The target is the bacterial large ribosomal subunit protein uL24: MDKIRLKKGDIVEVVAGDDLGKTGKILRVDRKKNRIFVQGISMMKKHTKANPQSNKPGGIIEREGPIHPSNLRLVK

The starting antibody Fv, numbered sequentially along each chain, is: VH: EVQLVQSGAEVKKPGSSVKVSCKASGGSIFNYAVSWVRQAPGQGLEWMGVILPKFDVANYAQKFQGRVTITADESTSTAYMELSSLRSEDTAVYYCARALKPYSLYSLGYWGQGTLVTVSS VL: NFMLTQPHSVSESPGKTVTISCTRSSGSIGYLQIQWYQQRPGSAPTTVIYEDNKRPSGVPDRFSGSIDSSSNSASLTISGLKTEDEADYYCQSRGFEGMIMVFGGGTKLTVL

Computed backbone of the complex, before any changes:
């Protein structure tokens, strides 16, 4: 099976799309959905849920969006 | 207003090594790729390799694999290129170039003045 | 890797427009980001176009870059040619492998 060669902590480069040519560290790999999250790349806005029990207000934060592994290449 | 200042010209004998420095002023190289590109007399630009100082990761053109080492020193904001087993065809002007944008590999924005390395017997 | 092919030389008169081509030998140029560098005689290169069509600060708008998918080529266009534009011009992109760059062979522009 073509196993996932990329793992958390790997340094990768983006080889397609709007982030072409950027580099970053893999934060996590979602093997089930075949998607990868790379530090600082493909940023998107995300609503955070308010948590009254912990006194945490909701809001909008930026966090890494998913990237398909075929758009990434391992940097040695 | 980043400026890259390279070490001075060198004359080397075949079989020896040379180490060229590239010091950034007015900015840091830590978050930027730094490439080395050479130009033999009358010839075009030839890419040698690149370093990502933040991750301490370098890669080299196949032609130079095994002979070139590119390093960076964060504390001095200086990149280095060392080429070993010198031959006469290594006579060239050696340039360092820093990426235009942080974390971006391929768009070179700032170039050093060049360092002439002459290899003669 | 692939090659980026440029004409060896081009010439044009002051005030006119010149186009320098950069053709990818295999694979689509549309998956690359093309940079253009100017090198005047005796000087280090300087960047005139990055990411296909963007100009660094200080580069005049008479320099422009474009991509033509049908001919699988990039172009540097210089309008209103001035004698100081006489230089060698290089296109450049990423390669197939990670952290690899590819340079074109260069084009000598003569302004007559």

All structures and binding outcomes here are computed predictions, not measurements.

## Mutant 1

Heavy-chain serine 104 changes to tyrosine, with light-chain tyrosine 31 to aspartate and glycine 98 to aspartate. Predicted binding is much stronger, and this mutant becomes the current lead.

The starting antibody has no reliable placement on the target. Now heavy-chain Tyr104 rests against target Leu20, Gly21 and Lys22, while neither aspartate makes a lasting contact. The ring probably helps by offering more surface than serine, although its effect is not isolated.

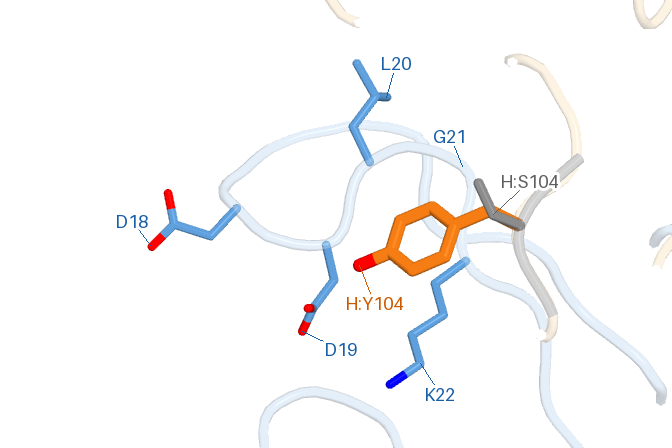
Heavy-chain serine 104 (gray) to tyrosine (orange), with target residues Asp18 through Lys22 (blue). Each close-up shows one of several predicted models, with close polar atoms joined by dashes; the text goes by what most predictions agree on, which may be fewer bonds.

## Mutant 2

Heavy-chain proline 102 to glutamate joins light-chain aspartate 52 to asparagine, phenylalanine 96 to serine and isoleucine 100 to valine. Predicted affinity increases, so all four carry forward.

Heavy-chain Glu102 only grazes target Lys22, and light-chain positions 96 and 100 lose faint contacts. Elsewhere, the backbones of heavy-chain Phe55 and Asp56 gain hydrogen bonds to target Lys76. Heavy-chain Tyr104 trades contact with target Leu20 and Gly21 for a hydrogen bond to Asp19, and heavy-chain Val57 leaves target Ile11. The benefit may come from this resettling.

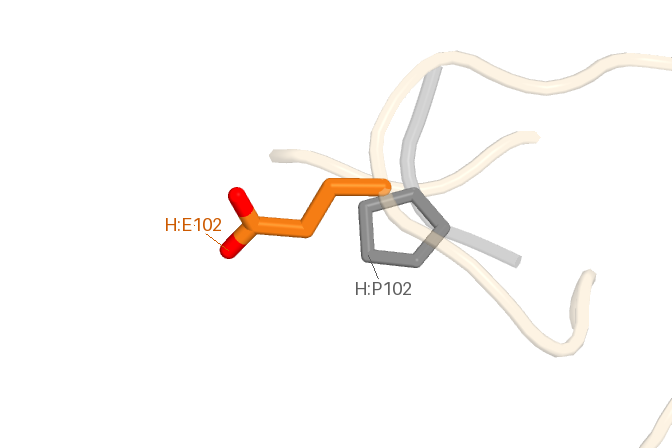
Heavy-chain proline 102 to glutamate, with no target residue near enough to show.

## Mutant 3

The heavy chain takes valine 57 to glutamate, glutamate 102 to glutamine, tyrosine 104 to tryptophan and tyrosine 106 to lysine. Predicted binding is much weaker.

No dependable complex emerges. In the current lead, heavy-chain Tyr104 and Tyr106 hydrogen-bond to target Asp19 and Glu13, respectively. Tyrosine suits such acidic sites because its hydroxyl donates a hydrogen bond while its ring covers nearby atoms, so replacing both may be costly.

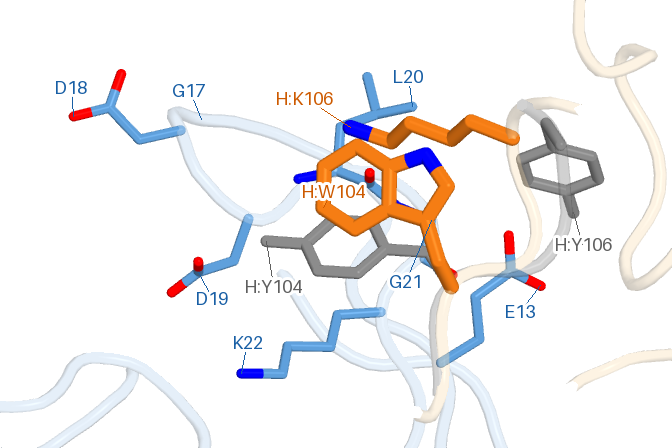
Heavy-chain tyrosine 104 to tryptophan and tyrosine 106 to lysine, overlaid on the lead's pose near target Glu13 and Asp19.

## Mutant 4

With heavy-chain leucine 52 to aspartate, valine 57 to isoleucine and tyrosine 106 to asparagine, predicted affinity decreases sharply.

The antibody loses its defined placement. Aspartate puts a charge where leucine lay against target Thr23, and asparagine is probably too short to cover target Glu13 and Gly21 as tyrosine did.

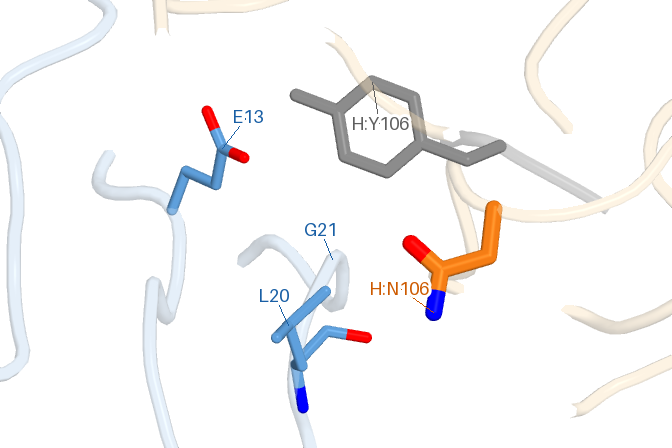
Heavy-chain tyrosine 106 to asparagine, overlaid on the lead's pose beside target Glu13, Leu20 and Gly21.

## Mutant 5

The mutations are heavy-chain asparagine 31 to lysine and proline 53 to leucine. Predicted affinity is higher, making this the current lead.

Neither position holds a contact with the target before or after, but heavy-chain Asp56 gains a salt bridge to target Lys76. Removing a rigid proline may let the CDR-H2 loop adjust, though the contacts cannot say which mutation matters.

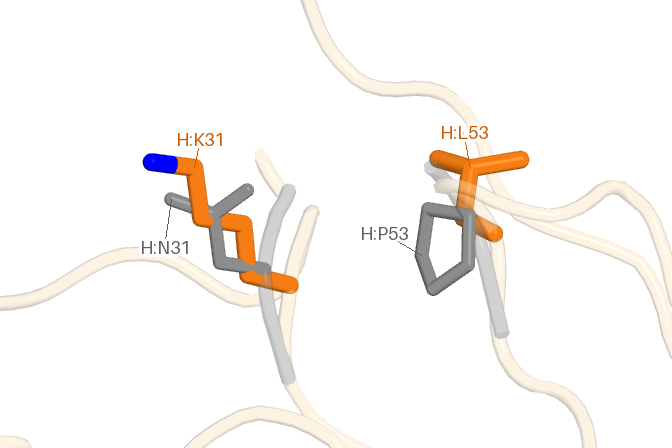
Heavy-chain asparagine 31 to lysine and proline 53 to leucine, with no target residue near enough to show.

## Mutant 6

Heavy-chain tyrosine 103 to arginine accompanies light-chain aspartate 31 to glutamate and arginine 94 to glutamine. Predicted affinity is far lower.

The model finds no convincing arrangement. Neutral glutamine cannot reproduce the salt bridge from light-chain Arg94 to target Glu13. The new heavy-chain arginine may also repel target Lys22, against which the tyrosine rested.

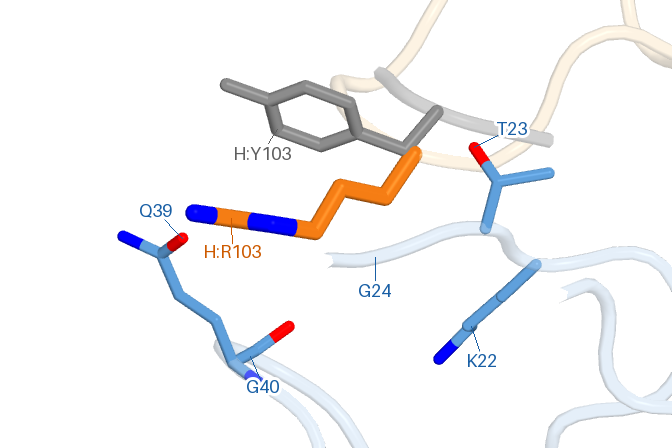
Heavy-chain tyrosine 103 to arginine, near target Lys22, Thr23 and Gly24.

## Mutant 7

This mutant combines heavy-chain phenylalanine 55 to histidine, tyrosine 103 to leucine and tyrosine 106 to lysine with light-chain methionine 99 to tyrosine. Predicted binding is weaker.

Heavy-chain His55 and Leu103 and light-chain Tyr99 preserve the earlier contacts, and His55 adds a hydrogen bond to target Thr23. Heavy-chain Lys106 forms a salt bridge with target Glu13 but sits near the like-charged Arg73. Heavy-chain Tyr104 also loses target Asp19, and heavy-chain Leu52 loses Thr23. A new salt bridge need not pay off when its surroundings suffer.

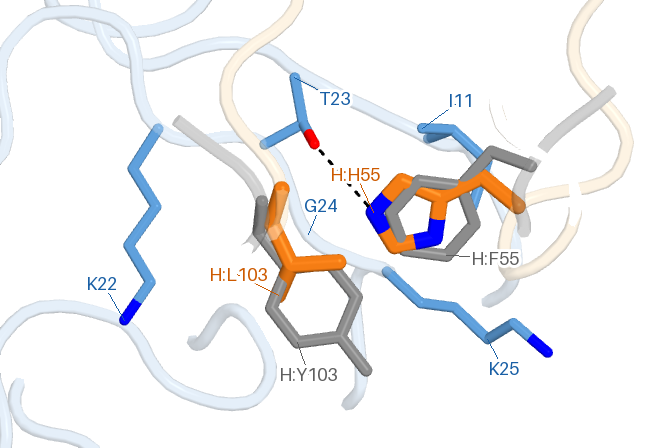
Heavy-chain phenylalanine 55 to histidine and tyrosine 103 to leucine, with target Ile11 and Lys22 through Lys25.

## Mutant 8

Heavy-chain tyrosine 104 changes to glutamine, alongside light-chain arginine 94 to histidine and methionine 99 to lysine. Predicted affinity decreases greatly.

Glutamine still meets target Lys22 but no longer bonds to Asp19. Histidine, shorter than arginine and mostly neutral, gives up the salt bridge to target Glu13. Lysine abandons methionine's hydrophobic contact with target Val75. Any of these losses could contribute.

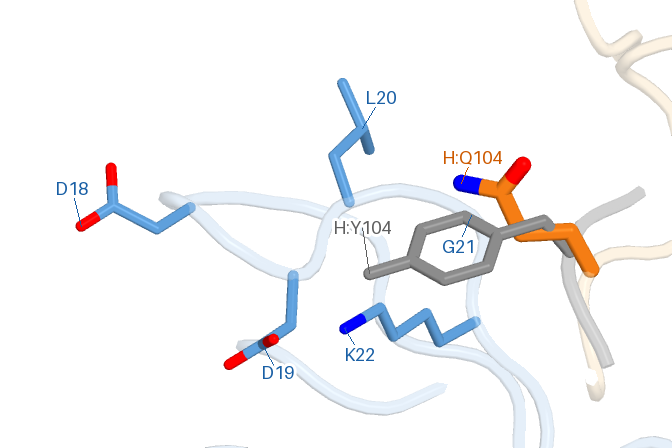
Heavy-chain tyrosine 104 to glutamine, beside target Asp18 through Lys22.

## Mutant 9

After heavy-chain tyrosine 104 to leucine and leucine 105 to glutamate, plus light-chain arginine 94 to lysine, predicted binding is far weaker.

No trustworthy pose remains. In the current lead, heavy-chain Leu105 lies against target Glu13 and Thr23, so glutamate there would probably bring two negative charges together. Leucine at heavy-chain 104 also lacks a hydroxyl for target Asp19.

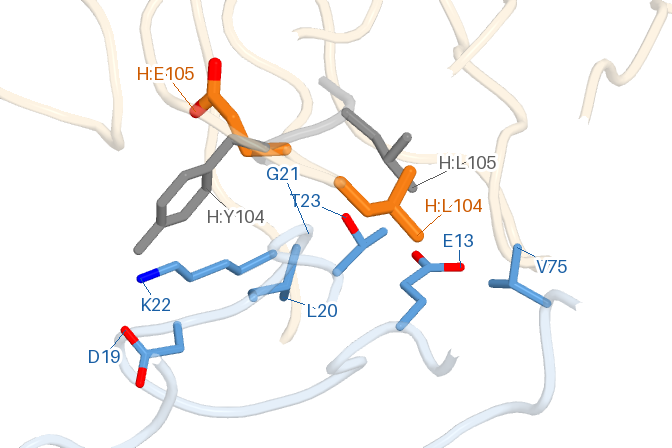
Heavy-chain tyrosine 104 to leucine and leucine 105 to glutamate, overlaid on the lead's pose near target Glu13, Asp19 and Thr23.

## Mutant 10

Heavy-chain phenylalanine 55 to methionine, valine 57 to leucine and leucine 105 to aspartate come with light-chain aspartate 98 to arginine. Predicted affinity is much lower.

The complex becomes uncertain, possibly through repulsion. Aspartate replaces a leucine beside target Glu13, and arginine replaces an aspartate beside target Arg73. The phenylalanine ring covering target Ile11, Thr23 and Gly24 is also gone.

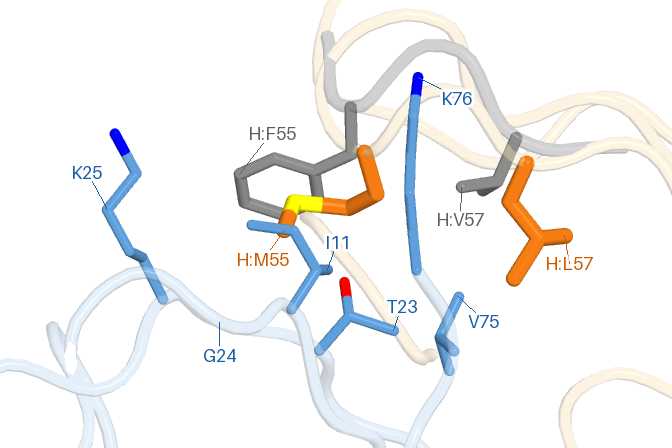
Heavy-chain phenylalanine 55 to methionine and valine 57 to leucine, overlaid on the lead's pose near target Ile11, Thr23 and Val75.

## Mutant 11

Two heavy-chain reversions, glutamate 102 to proline and tyrosine 104 to serine, join light-chain arginine 94 to lysine and aspartate 98 to proline. Predicted affinity decreases steeply.

Serine loses the bond to target Asp19 and merely brushes Gly21 and Lys22. Lysine keeps arginine's charge but not its salt bridge to target Glu13, suggesting that reach and shape matter. Light-chain Pro98 contacts target Glu13 and Arg73, and the neighbouring backbone gains hydrogen bonds to both, apparently without compensating.

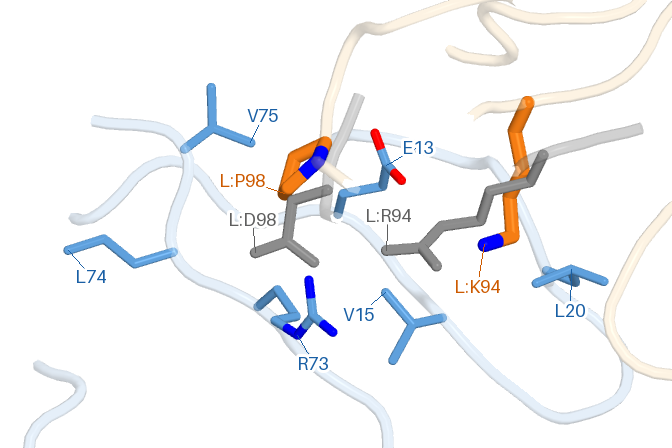
Light-chain aspartate 98 to proline and arginine 94 to lysine, near target Glu13, Val15 and Arg73.

## Mutant 12

Heavy-chain aspartate 56 to glutamine and valine 57 to lysine, with light-chain glutamine 33 to glutamate, make predicted binding much weaker.

The antibody has no settled position. The heavy chain loses its acidic partner for target Lys76 and brings a positive charge beside it, plausibly turning attraction into repulsion. The light chain adds a charge where glutamine touched hydrophobic target Leu20.

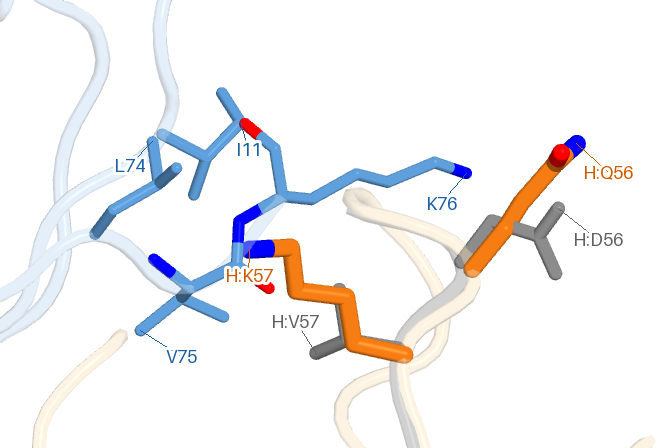
Heavy-chain valine 57 to lysine and aspartate 56 to glutamine, overlaid on the lead's pose near target Val75 and Lys76.

## Mutant 13

The heavy chain receives tyrosine 103 to leucine and tyrosine 104 to proline. Predicted affinity is far lower.

No reliable complex forms. Since heavy-chain Leu103 keeps its contacts in mutant 7, proline is the likelier cause. It removes the side chain bonded to target Asp19 and may distort the adjoining backbone, which pairs with target Gly21 and Thr23.

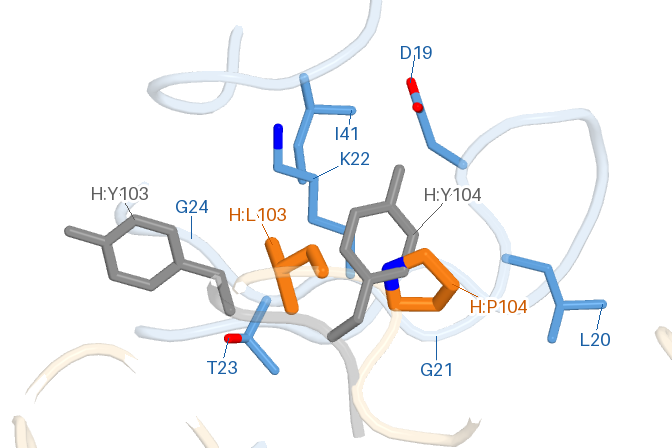
Heavy-chain tyrosine 104 to proline and tyrosine 103 to leucine, overlaid on the lead's pose along target Asp19 through Gly24.

## Mutant 14

Heavy-chain leucine 105 to serine and tyrosine 106 to histidine accompany light-chain arginine 94 to lysine and methionine 99 to arginine. Predicted affinity decreases greatly.

The placement is again unresolved. The first three replaced residues all meet target Glu13 in the current lead, so these mutations probably dismantle its surroundings. The fourth brings a charge toward hydrophobic target Val75.

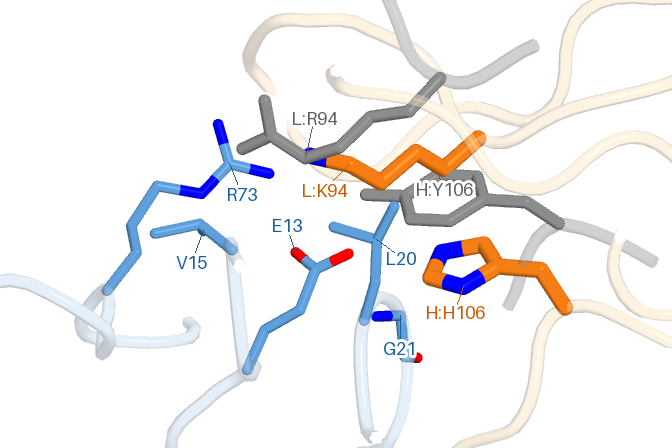
Light-chain arginine 94 to lysine and heavy-chain tyrosine 106 to histidine, near target Glu13, Val15 and Gly21.

## Mutant 15

With heavy-chain valine 57 to isoleucine and tyrosine 104 to tryptophan, plus light-chain aspartate 98 to asparagine, predicted affinity is lower.

Isoleucine keeps valine's contacts with target Val75 and Lys76, while asparagine shifts contact from target Arg73 to Glu13. Tryptophan spreads across target Asp19 through Lys22 but makes no hydrogen bond to Asp19, hinting that extra surface does not replace that bond.

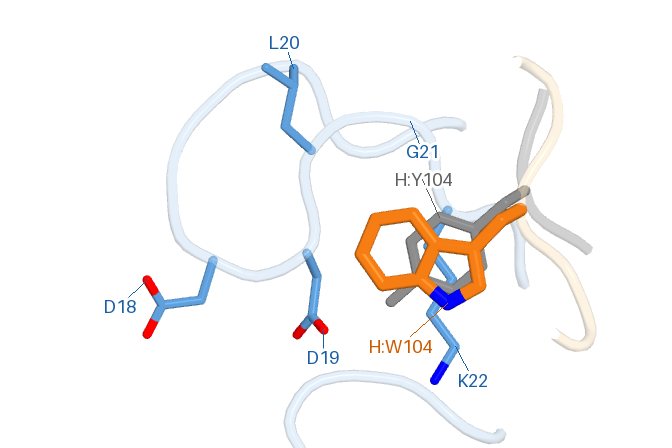
Heavy-chain tyrosine 104 to tryptophan, beside target Asp18 through Lys22.

## What the target wants

The best design is mutant 5, which includes the mutations of mutants 1 and 2 and has far higher predicted affinity than the start: VH: EVQLVQSGAEVKKPGSSVKVSCKASGGSIFKYAVSWVRQAPGQGLEWMGVILLKFDVANYAQKFQGRVTITADESTSTAYMELSSLRSEDTAVYYCARALKEYYLYSLGYWGQGTLVTVSS VL: NFMLTQPHSVSESPGKTVTISCTRSSGSIGDLQIQWYQQRPGSAPTTVIYENNKRPSGVPDRFSGSIDSSSNSASLTISGLKTEDEADYYCQSRGSEDMVMVFGGGTKLTVL

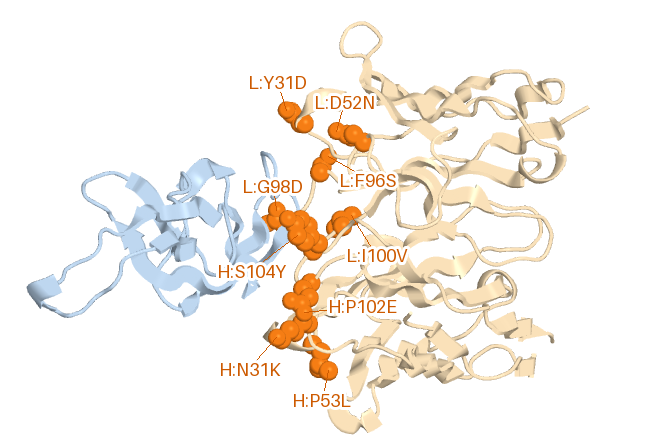
The final complex, with the target pale blue, the antibody pale orange and side chains that differ from the start as orange spheres.

Because mutations come in groups, preferences at single positions are inferences. The predictions favor a CDR-H3 backbone that pairs with target Thr23 and Gly21 through heavy-chain Tyr103 and Leu105. They also favor hydrophobic leucine at 105, flanked by tyrosines at 104 and 106 that hydrogen-bond to target Asp19 and Glu13.

Around this core, they favor hydrophobic heavy-chain Leu52, Phe55 and Val57 over target Thr23, Ile11 and Val75, and acidic heavy-chain Asp56 facing target Lys76. In the light chain, they favor Arg94 reaching target Glu13 and an uncharged, largely nonpolar residue at 99 against target Val75.

The predictions disfavor charges at heavy-chain 52 and 57, acidic or small polar residues at 105, and any tested replacement for tyrosine at 104 or 106. They also count against shortening light-chain Arg94 or adding positive charge beside target Lys22, Arg73 or Lys76.